# Side chain by side chain: a minibinder for a Naegleria protein

The target is a PrcB C-terminal domain-containing protein from Naegleria.

Target sequence: MSSSNTTTTTSTPSSDQSKTEIEFEVVQTGIYGQKDFRDAILLQSAKDCPSVGIKKEVETHTSFDNHVLIYVSSGNKPTGGYSCVIKKVQFDPEKNTLIIHAKDAEPKDSFATMALTVPFSVIRIKRLDKPYEKVKVRWLTKKKSKEEQ

Starting binder: QEIEEIPKKIYNLLKYMLKKVKSKKFKKEVKQQLKDFEEIMKNRNKFTKYQFKLLYKYIRKLYKKIKKKNQ

Predicted structure:
């Protein structure tokens, strides 16, 4: 009676486990953001909310013990019709960083009202157990997608 | 030196577009862009040079688009 084979040694495929997708809720949008740099601002308490013009309803319905807000600005635009669209939120545990994937949605009309606007979105996410020290925005572009083909 | 202010360049380009565009539809839109610019100028001190450069870049792109589709 020959000895039975031991289990196959097929190892799990190596994968770089680096980022976790975070569920988010869009709680406010607009085109007259109070901070006009093309960036994101982490809001960890109610006292931070006035600096970026969070609506009273959003502030009062946010428990900062369990949640945070993130204000995301597209920066200055020359017309109406733009919007700041949040596509994905990730946490990078190696860099202790929230990564916000965002897109400038462009006007659909051939002509838009000329107006200096600052499109923005405010999202709400559950507070993570690990502190995150940085928020980073990645802007998705159509030009890069076309070049990949 | 004769350095034209960016708001003046925007205004002059819009007026020039109004003369050059043949389509009734596009003329109406250029007139609206002029009205929108005049509204912005009511509060010009609230806006930066960068913001006016952004407006100028937009209008130049708009003219190229209209010129390509001129009807």

Every structure here, like every gain, loss or neutral effect, is a computational estimate rather than a measurement.

## Mutant 1

With histidine in place of Tyr50 and methionine in place of Leu62, the binder's predicted binding is much weaker. Methionine keeps leucine's contact with target Phe111, but histidine only grazes target Asn76, where tyrosine rested. Binder Leu54 also loses target Lys77 and Pro78, suggesting a looser fit along the binder's third helix. The starting design remains the template, the best design so far.

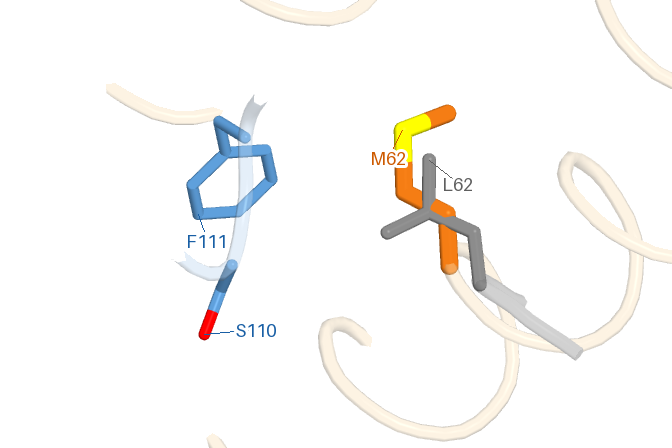
Methionine in place of Leu62 near target Ser110 and Phe111, with the old side chain gray, the new one orange and target residues blue. Here and below, any dashes link polar atoms that lie close in one sampled model; the text goes by what most predictions agree on, which may be fewer bonds.

## Mutant 2

Lysine in place of Ile3 and asparagine in place of Gln33 are predicted to boost binding. Position 3 makes no lasting target contact either way. On the second helix, Asn33 keeps the hydrogen bond to target Ala112's backbone and adds contact with target Met114, though binder Leu54 loses target Lys77. The shorter amide may fit more snugly, but neither change is tested alone. Both enter the template.

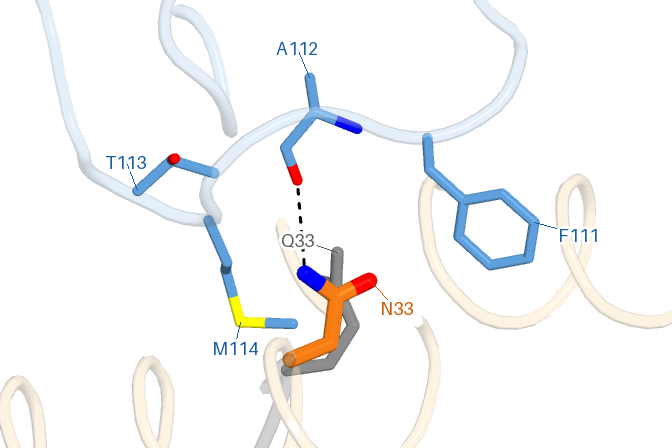
Asparagine in place of Gln33, with target Phe111 through Met114.

## Mutant 3

This mutant puts methionine in place of both Lys9 and Phe26, valine in place of Phe47 and asparagine in place of Tyr63. Predicted binding is stronger. Only loop position 47 steadily touches the target, meeting its Leu116 before and after. A smaller hydrophobic residue seems sufficient there, but the contacts do not explain the gain. All four changes join the template.

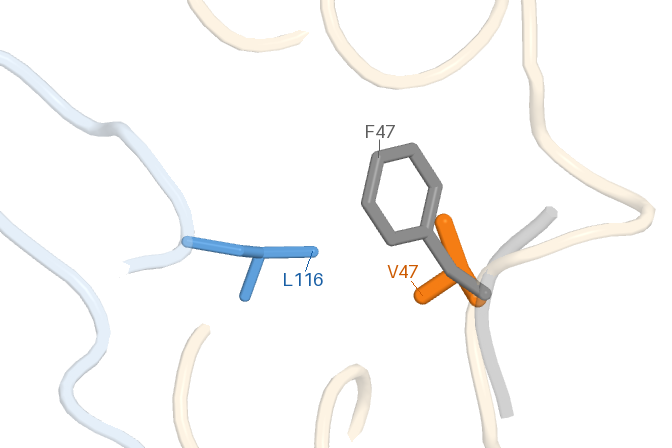
Valine in place of Phe47, beside target Leu116.

## Mutant 4

Aspartate in place of Asn33 and valine in place of Ile59 are predicted to diminish binding. Position 33 loses target Phe111 and its hydrogen bond to target Ala112, perhaps because aspartate lacks the amide's hydrogen bond donor. Valine, one carbon smaller than isoleucine, scarcely reaches target Met114. The template stays.

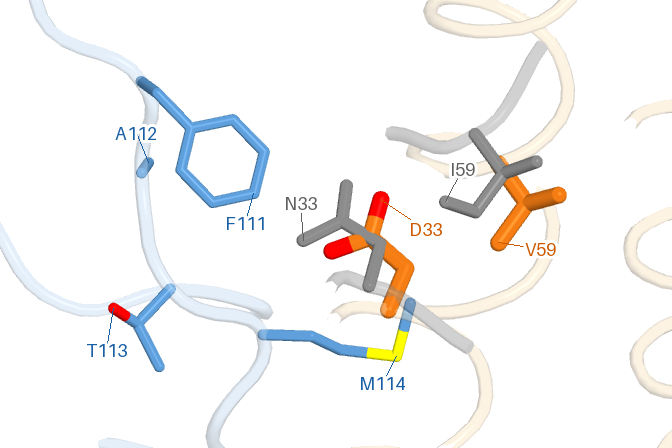
Aspartate in place of Asn33 and valine in place of Ile59, with target Phe111 through Met114.

## Mutant 5

Here the binder has isoleucine in place of Glu29, arginine in place of Ile40 and methionine in place of both Leu55 and Leu62. It is far less likely to bind, by the model, and is dropped. No reliable complex emerges. Ile40 and Leu55 both lie against target Met114 in the template, so arginine may bring charge into a greasy cluster.

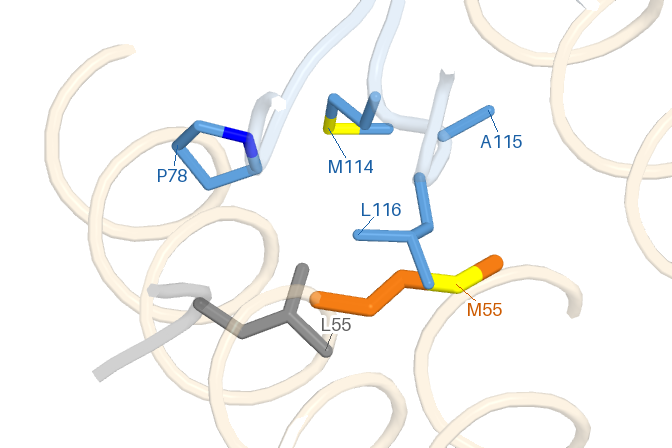
Methionine in place of Leu55, near target Pro78, Met114 and Leu116.

## Mutant 6

With asparagine in place of Tyr58 and tyrosine in place of Ile59, predicted binding is much weaker, so the template holds. Its Tyr58 covers target Pro78, Thr79 and Met114 and hydrogen bonds to target Ala112's backbone. Asparagine probably cannot span that surface, and a ring at 59 may crowd it, though the mutant's placement is uncertain.

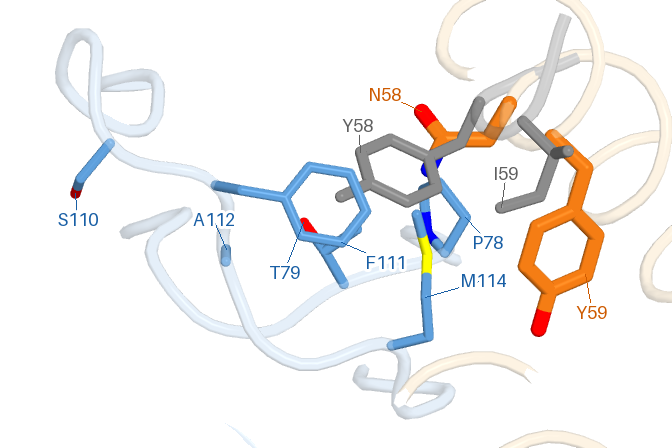
Asparagine in place of Tyr58 and tyrosine in place of Ile59, near target Pro78, Ala112 and Met114.

## Mutant 7

Threonine in place of Leu55 and methionine in place of Ile59 are predicted to diminish binding sharply. Leucine bridges the target's Pro78, Met114 and Leu116, whereas the smaller, more polar threonine only brushes them. Position 59 still meets target Met114, making the lost bridge the likelier cause. Neither change is kept.

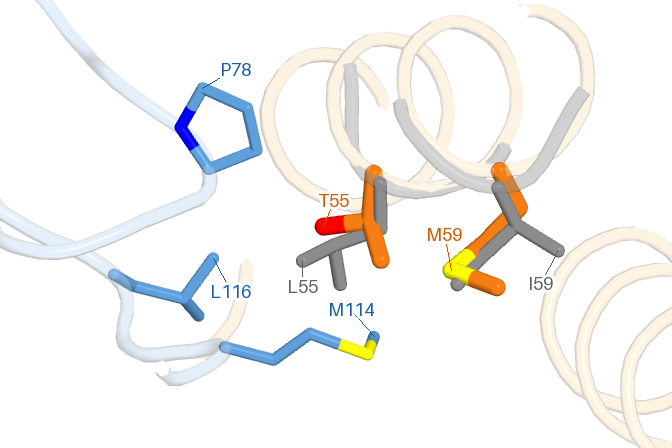
Threonine in place of Leu55 and methionine in place of Ile59, with target Pro78, Met114 and Leu116.

## Mutant 8

With threonine in place of Asp36 and glycine in place of Lys61, predicted binding is weaker. Threonine still touches target Thr113 and Met114 but loses the hydrogen bond to the latter's backbone, although binder Asn33 gains one. Position 61 has no steady target contact, but glycine may destabilize its helix. The template is unchanged.

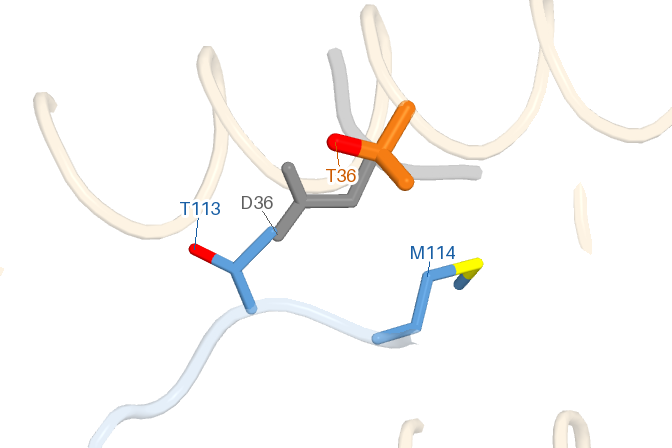
Threonine in place of Asp36, beside target Thr113 and Met114.

## Mutant 9

Valine in place of Ile40 and phenylalanine in place of Ile59 make the design much less likely to bind, by the model. Both isoleucines touch target Met114, so trimming one and enlarging the other may misshape its pocket. No dependable structure confirms this, and both changes are discarded.

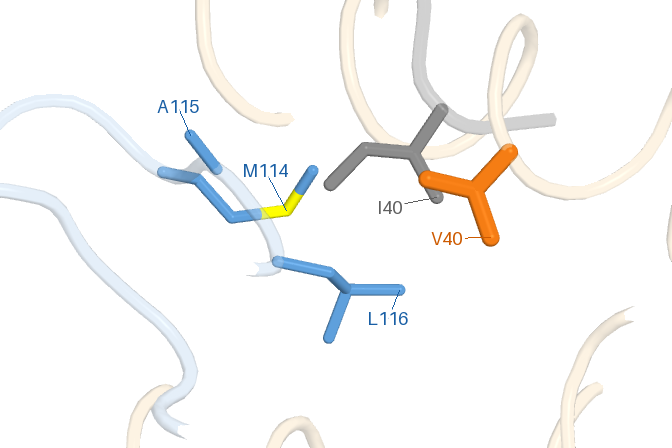
Valine in place of Ile40, with target Met114, Ala115 and Leu116.

## Mutant 10

Tryptophan in place of Asp36 and threonine in place of Tyr58 are predicted to diminish binding greatly. The new contacts are uncertain, but both original residues hydrogen bond to the target's backbone, a job that probably depends on their shape and reach. The template keeps them.

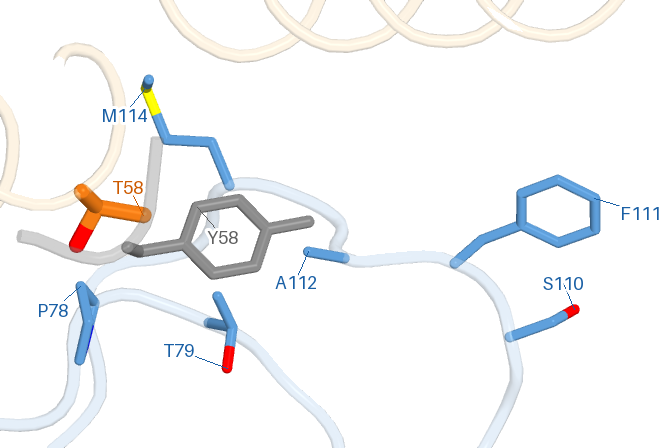
Threonine in place of Tyr58, near target Pro78, Thr79, Ala112 and Met114.

## Mutant 11

The changes are aspartate in place of Glu29, leucine in place of Phe37, lysine in place of Leu55 and proline in place of Ile59. Predicted binding is far weaker, and none is kept. No clear arrangement emerges, but lysine would put charge beside target Met114, and proline probably disrupts the third helix.

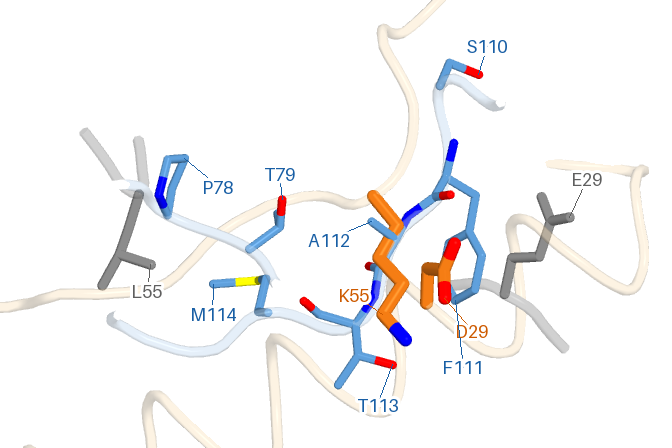
Lysine in place of Leu55 and aspartate in place of Glu29, overlaid on the template's pose near target Pro78, Phe111 and Met114.

## Mutant 12

With phenylalanine in place of Gln51 and glutamate in place of Leu54, the design is much less likely to bind, by the model. Phenylalanine cannot reproduce glutamine's hydrogen bond to target Asn76, and glutamate seems a poor partner for target Pro78. The binder cannot be placed reliably, and the template stands.

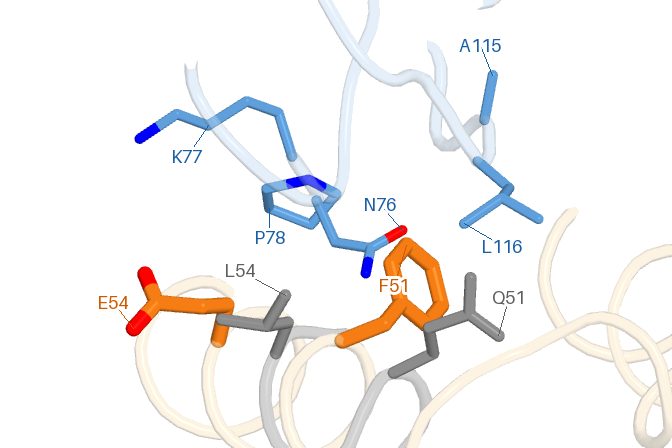
Phenylalanine in place of Gln51 and glutamate in place of Leu54, near target Asn76, Pro78 and Leu116.

## Mutant 13

Arginine in place of Glu29, alanine in place of Leu54, serine in place of Leu55 and glutamine in place of Lys65 are predicted to diminish binding steeply. The resulting complex is uncertain, but shrinking both leucines plausibly strips hydrophobic cover from target Pro78. The mutant is set aside.

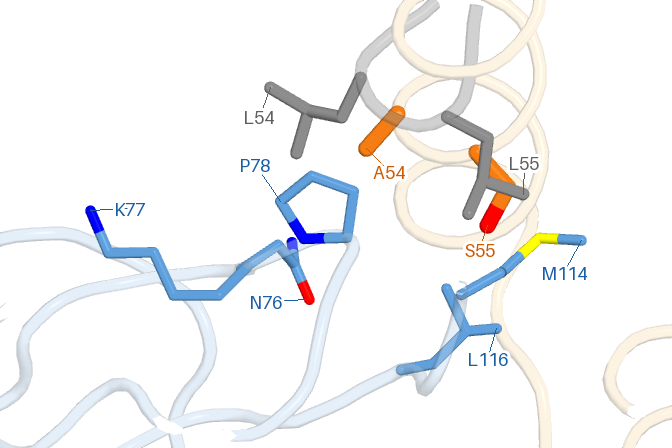
Serine in place of Leu55 and alanine in place of Leu54, near target Pro78, Met114 and Leu116.

## Mutant 14

This binder carries tyrosine in place of Gln32, methionine in place of Asn33, phenylalanine in place of Asp36 and lysine in place of Leu54. Predicted binding is much weaker, leaving the template as it is. Its docking is unresolved, but nonpolar residues at 33 and 36 presumably forfeit the backbone hydrogen bonds to target Ala112 and Met114.

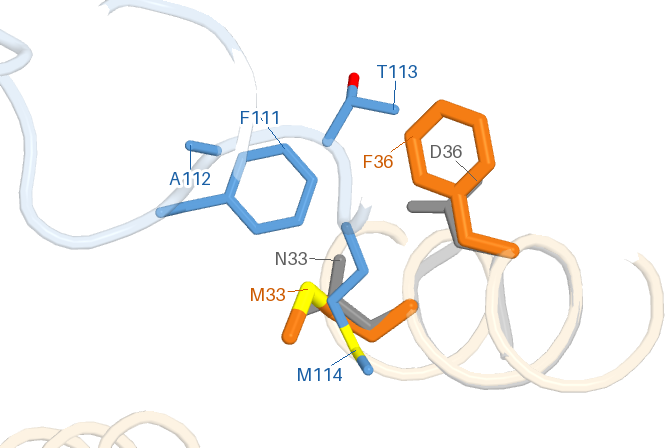
Phenylalanine in place of Asp36 and methionine in place of Asn33, overlaid on the template's pose beside target Phe111 through Met114.

## Mutant 15

With valine in place of Glu29, alanine in place of Lys42, tyrosine in place of Val47 and arginine in place of Lys64, predicted binding is far weaker. Positions 29 and 47 still meet target Phe111 and Leu116, respectively, while 42 and 64 remain without steady contacts. Binder Gln32 and Asn33 lose target Phe111, and binder Asp36 loses target Thr113, which only partly explains so large a drop. Nothing carries forward.

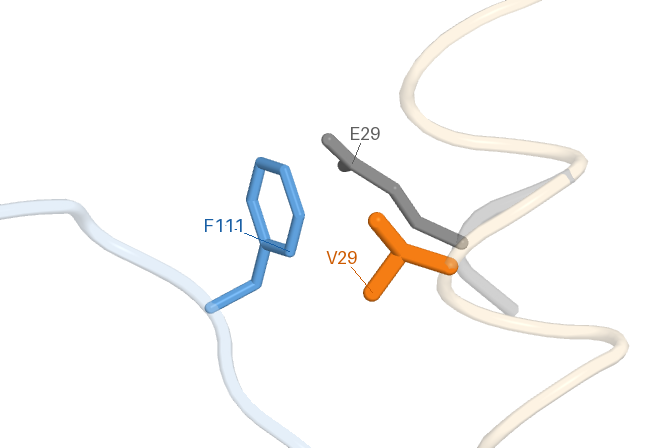
Valine in place of Glu29, beside target Phe111.

## Mutant 16

Tyrosine in place of both Glu29 and Val47, tryptophan in place of Asn33 and methionine in place of Leu54 are predicted to diminish binding greatly. Yet all four keep their target partners. Other contacts come and go, with binder Phe37 losing target Met114. Added bulk may shift the helices, but the cause is unclear. The template stays.

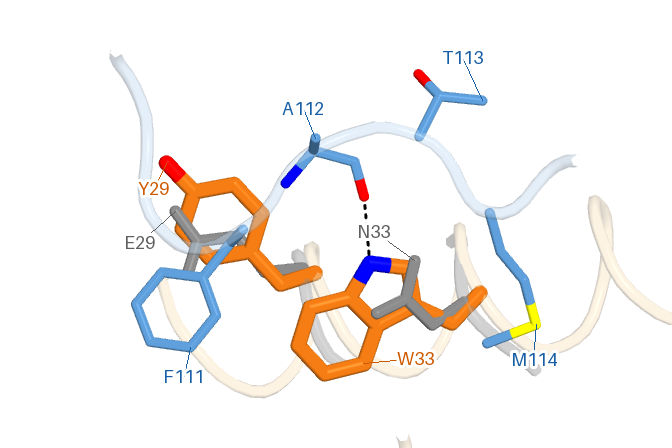
Tryptophan in place of Asn33 and tyrosine in place of Glu29, with target Phe111 through Met114.

## Mutant 17

Tyrosine in place of both Asp36 and Phe37, tryptophan in place of Tyr58 and lysine in place of Leu62 make the design far less likely to bind, by the model. Packing largely persists, but position 36 loses its hydrogen bond to target Met114, and 33 and 58 lose theirs to target Ala112. New backbone bonds, from binder Lys62 to target Ser110 and binder Asn33 to target Met114, apparently do not compensate. These changes are dropped.

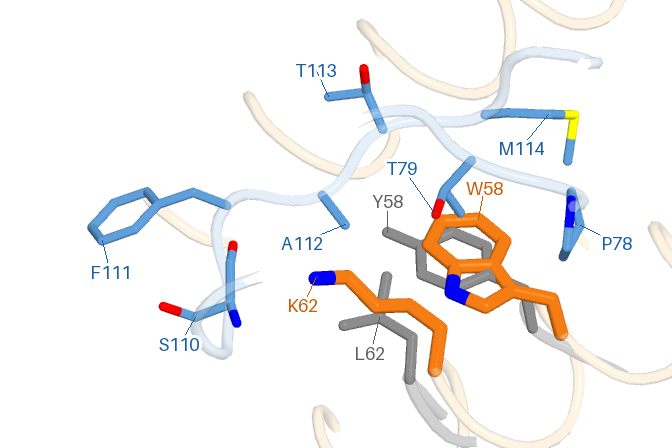
Tryptophan in place of Tyr58 and lysine in place of Leu62, near target Pro78, Ser110, Ala112 and Met114.

## What the target wants

The best design is mutant 3, whose predicted binding is much stronger than the starting binder's. It carries the new residues Lys3, Met9, Met26, Asn33, Val47 and Asn63.

Final binder: QEKEEIPKMIYNLLKYMLKKVKSKKMKKEVKQNLKDFEEIMKNRNKVTKYQFKLLYKYIRKLNKKIKKKNQ

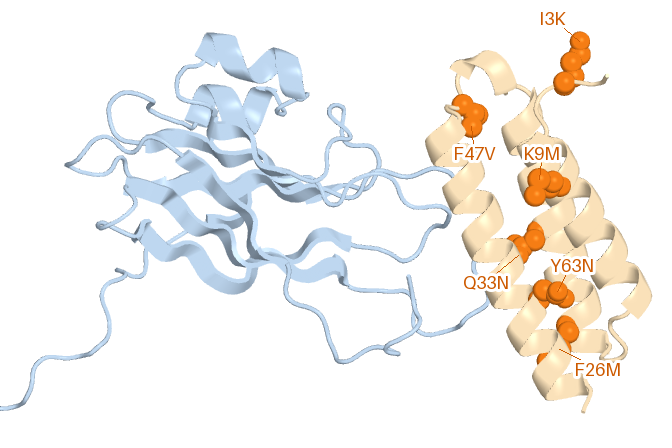
The final complex, with the target pale blue, the binder pale orange and side chains that differ from the start as orange spheres.

Every mutant combines changes, so the needs of single positions are inferred. The predictions favor a closely fitted hydrophobic pocket for the target's loop residue Met114, built from binder Phe37, Ile40, Leu55, Tyr58 and Ile59. Binder Leu54 extends the cover over target Pro78, and a small hydrophobic residue at 47 suffices against target Leu116.

Around that pocket they favor well-placed polar groups: a short amide at binder position 33 and tyrosine's hydroxyl at 58 for target Ala112's backbone, aspartate at 36 for target Met114's backbone, and glutamine at 51 for target Asn76. At the edge, binder Glu29 and Gln32 lie against target Phe111, and binder Leu62 and Lys65 against target Ser110.

The predictions argue against resizing or charging the pocket's residues, putting proline or glycine in the third helix, and trading the compact polar side chains at 33 and 36 for bulky ones.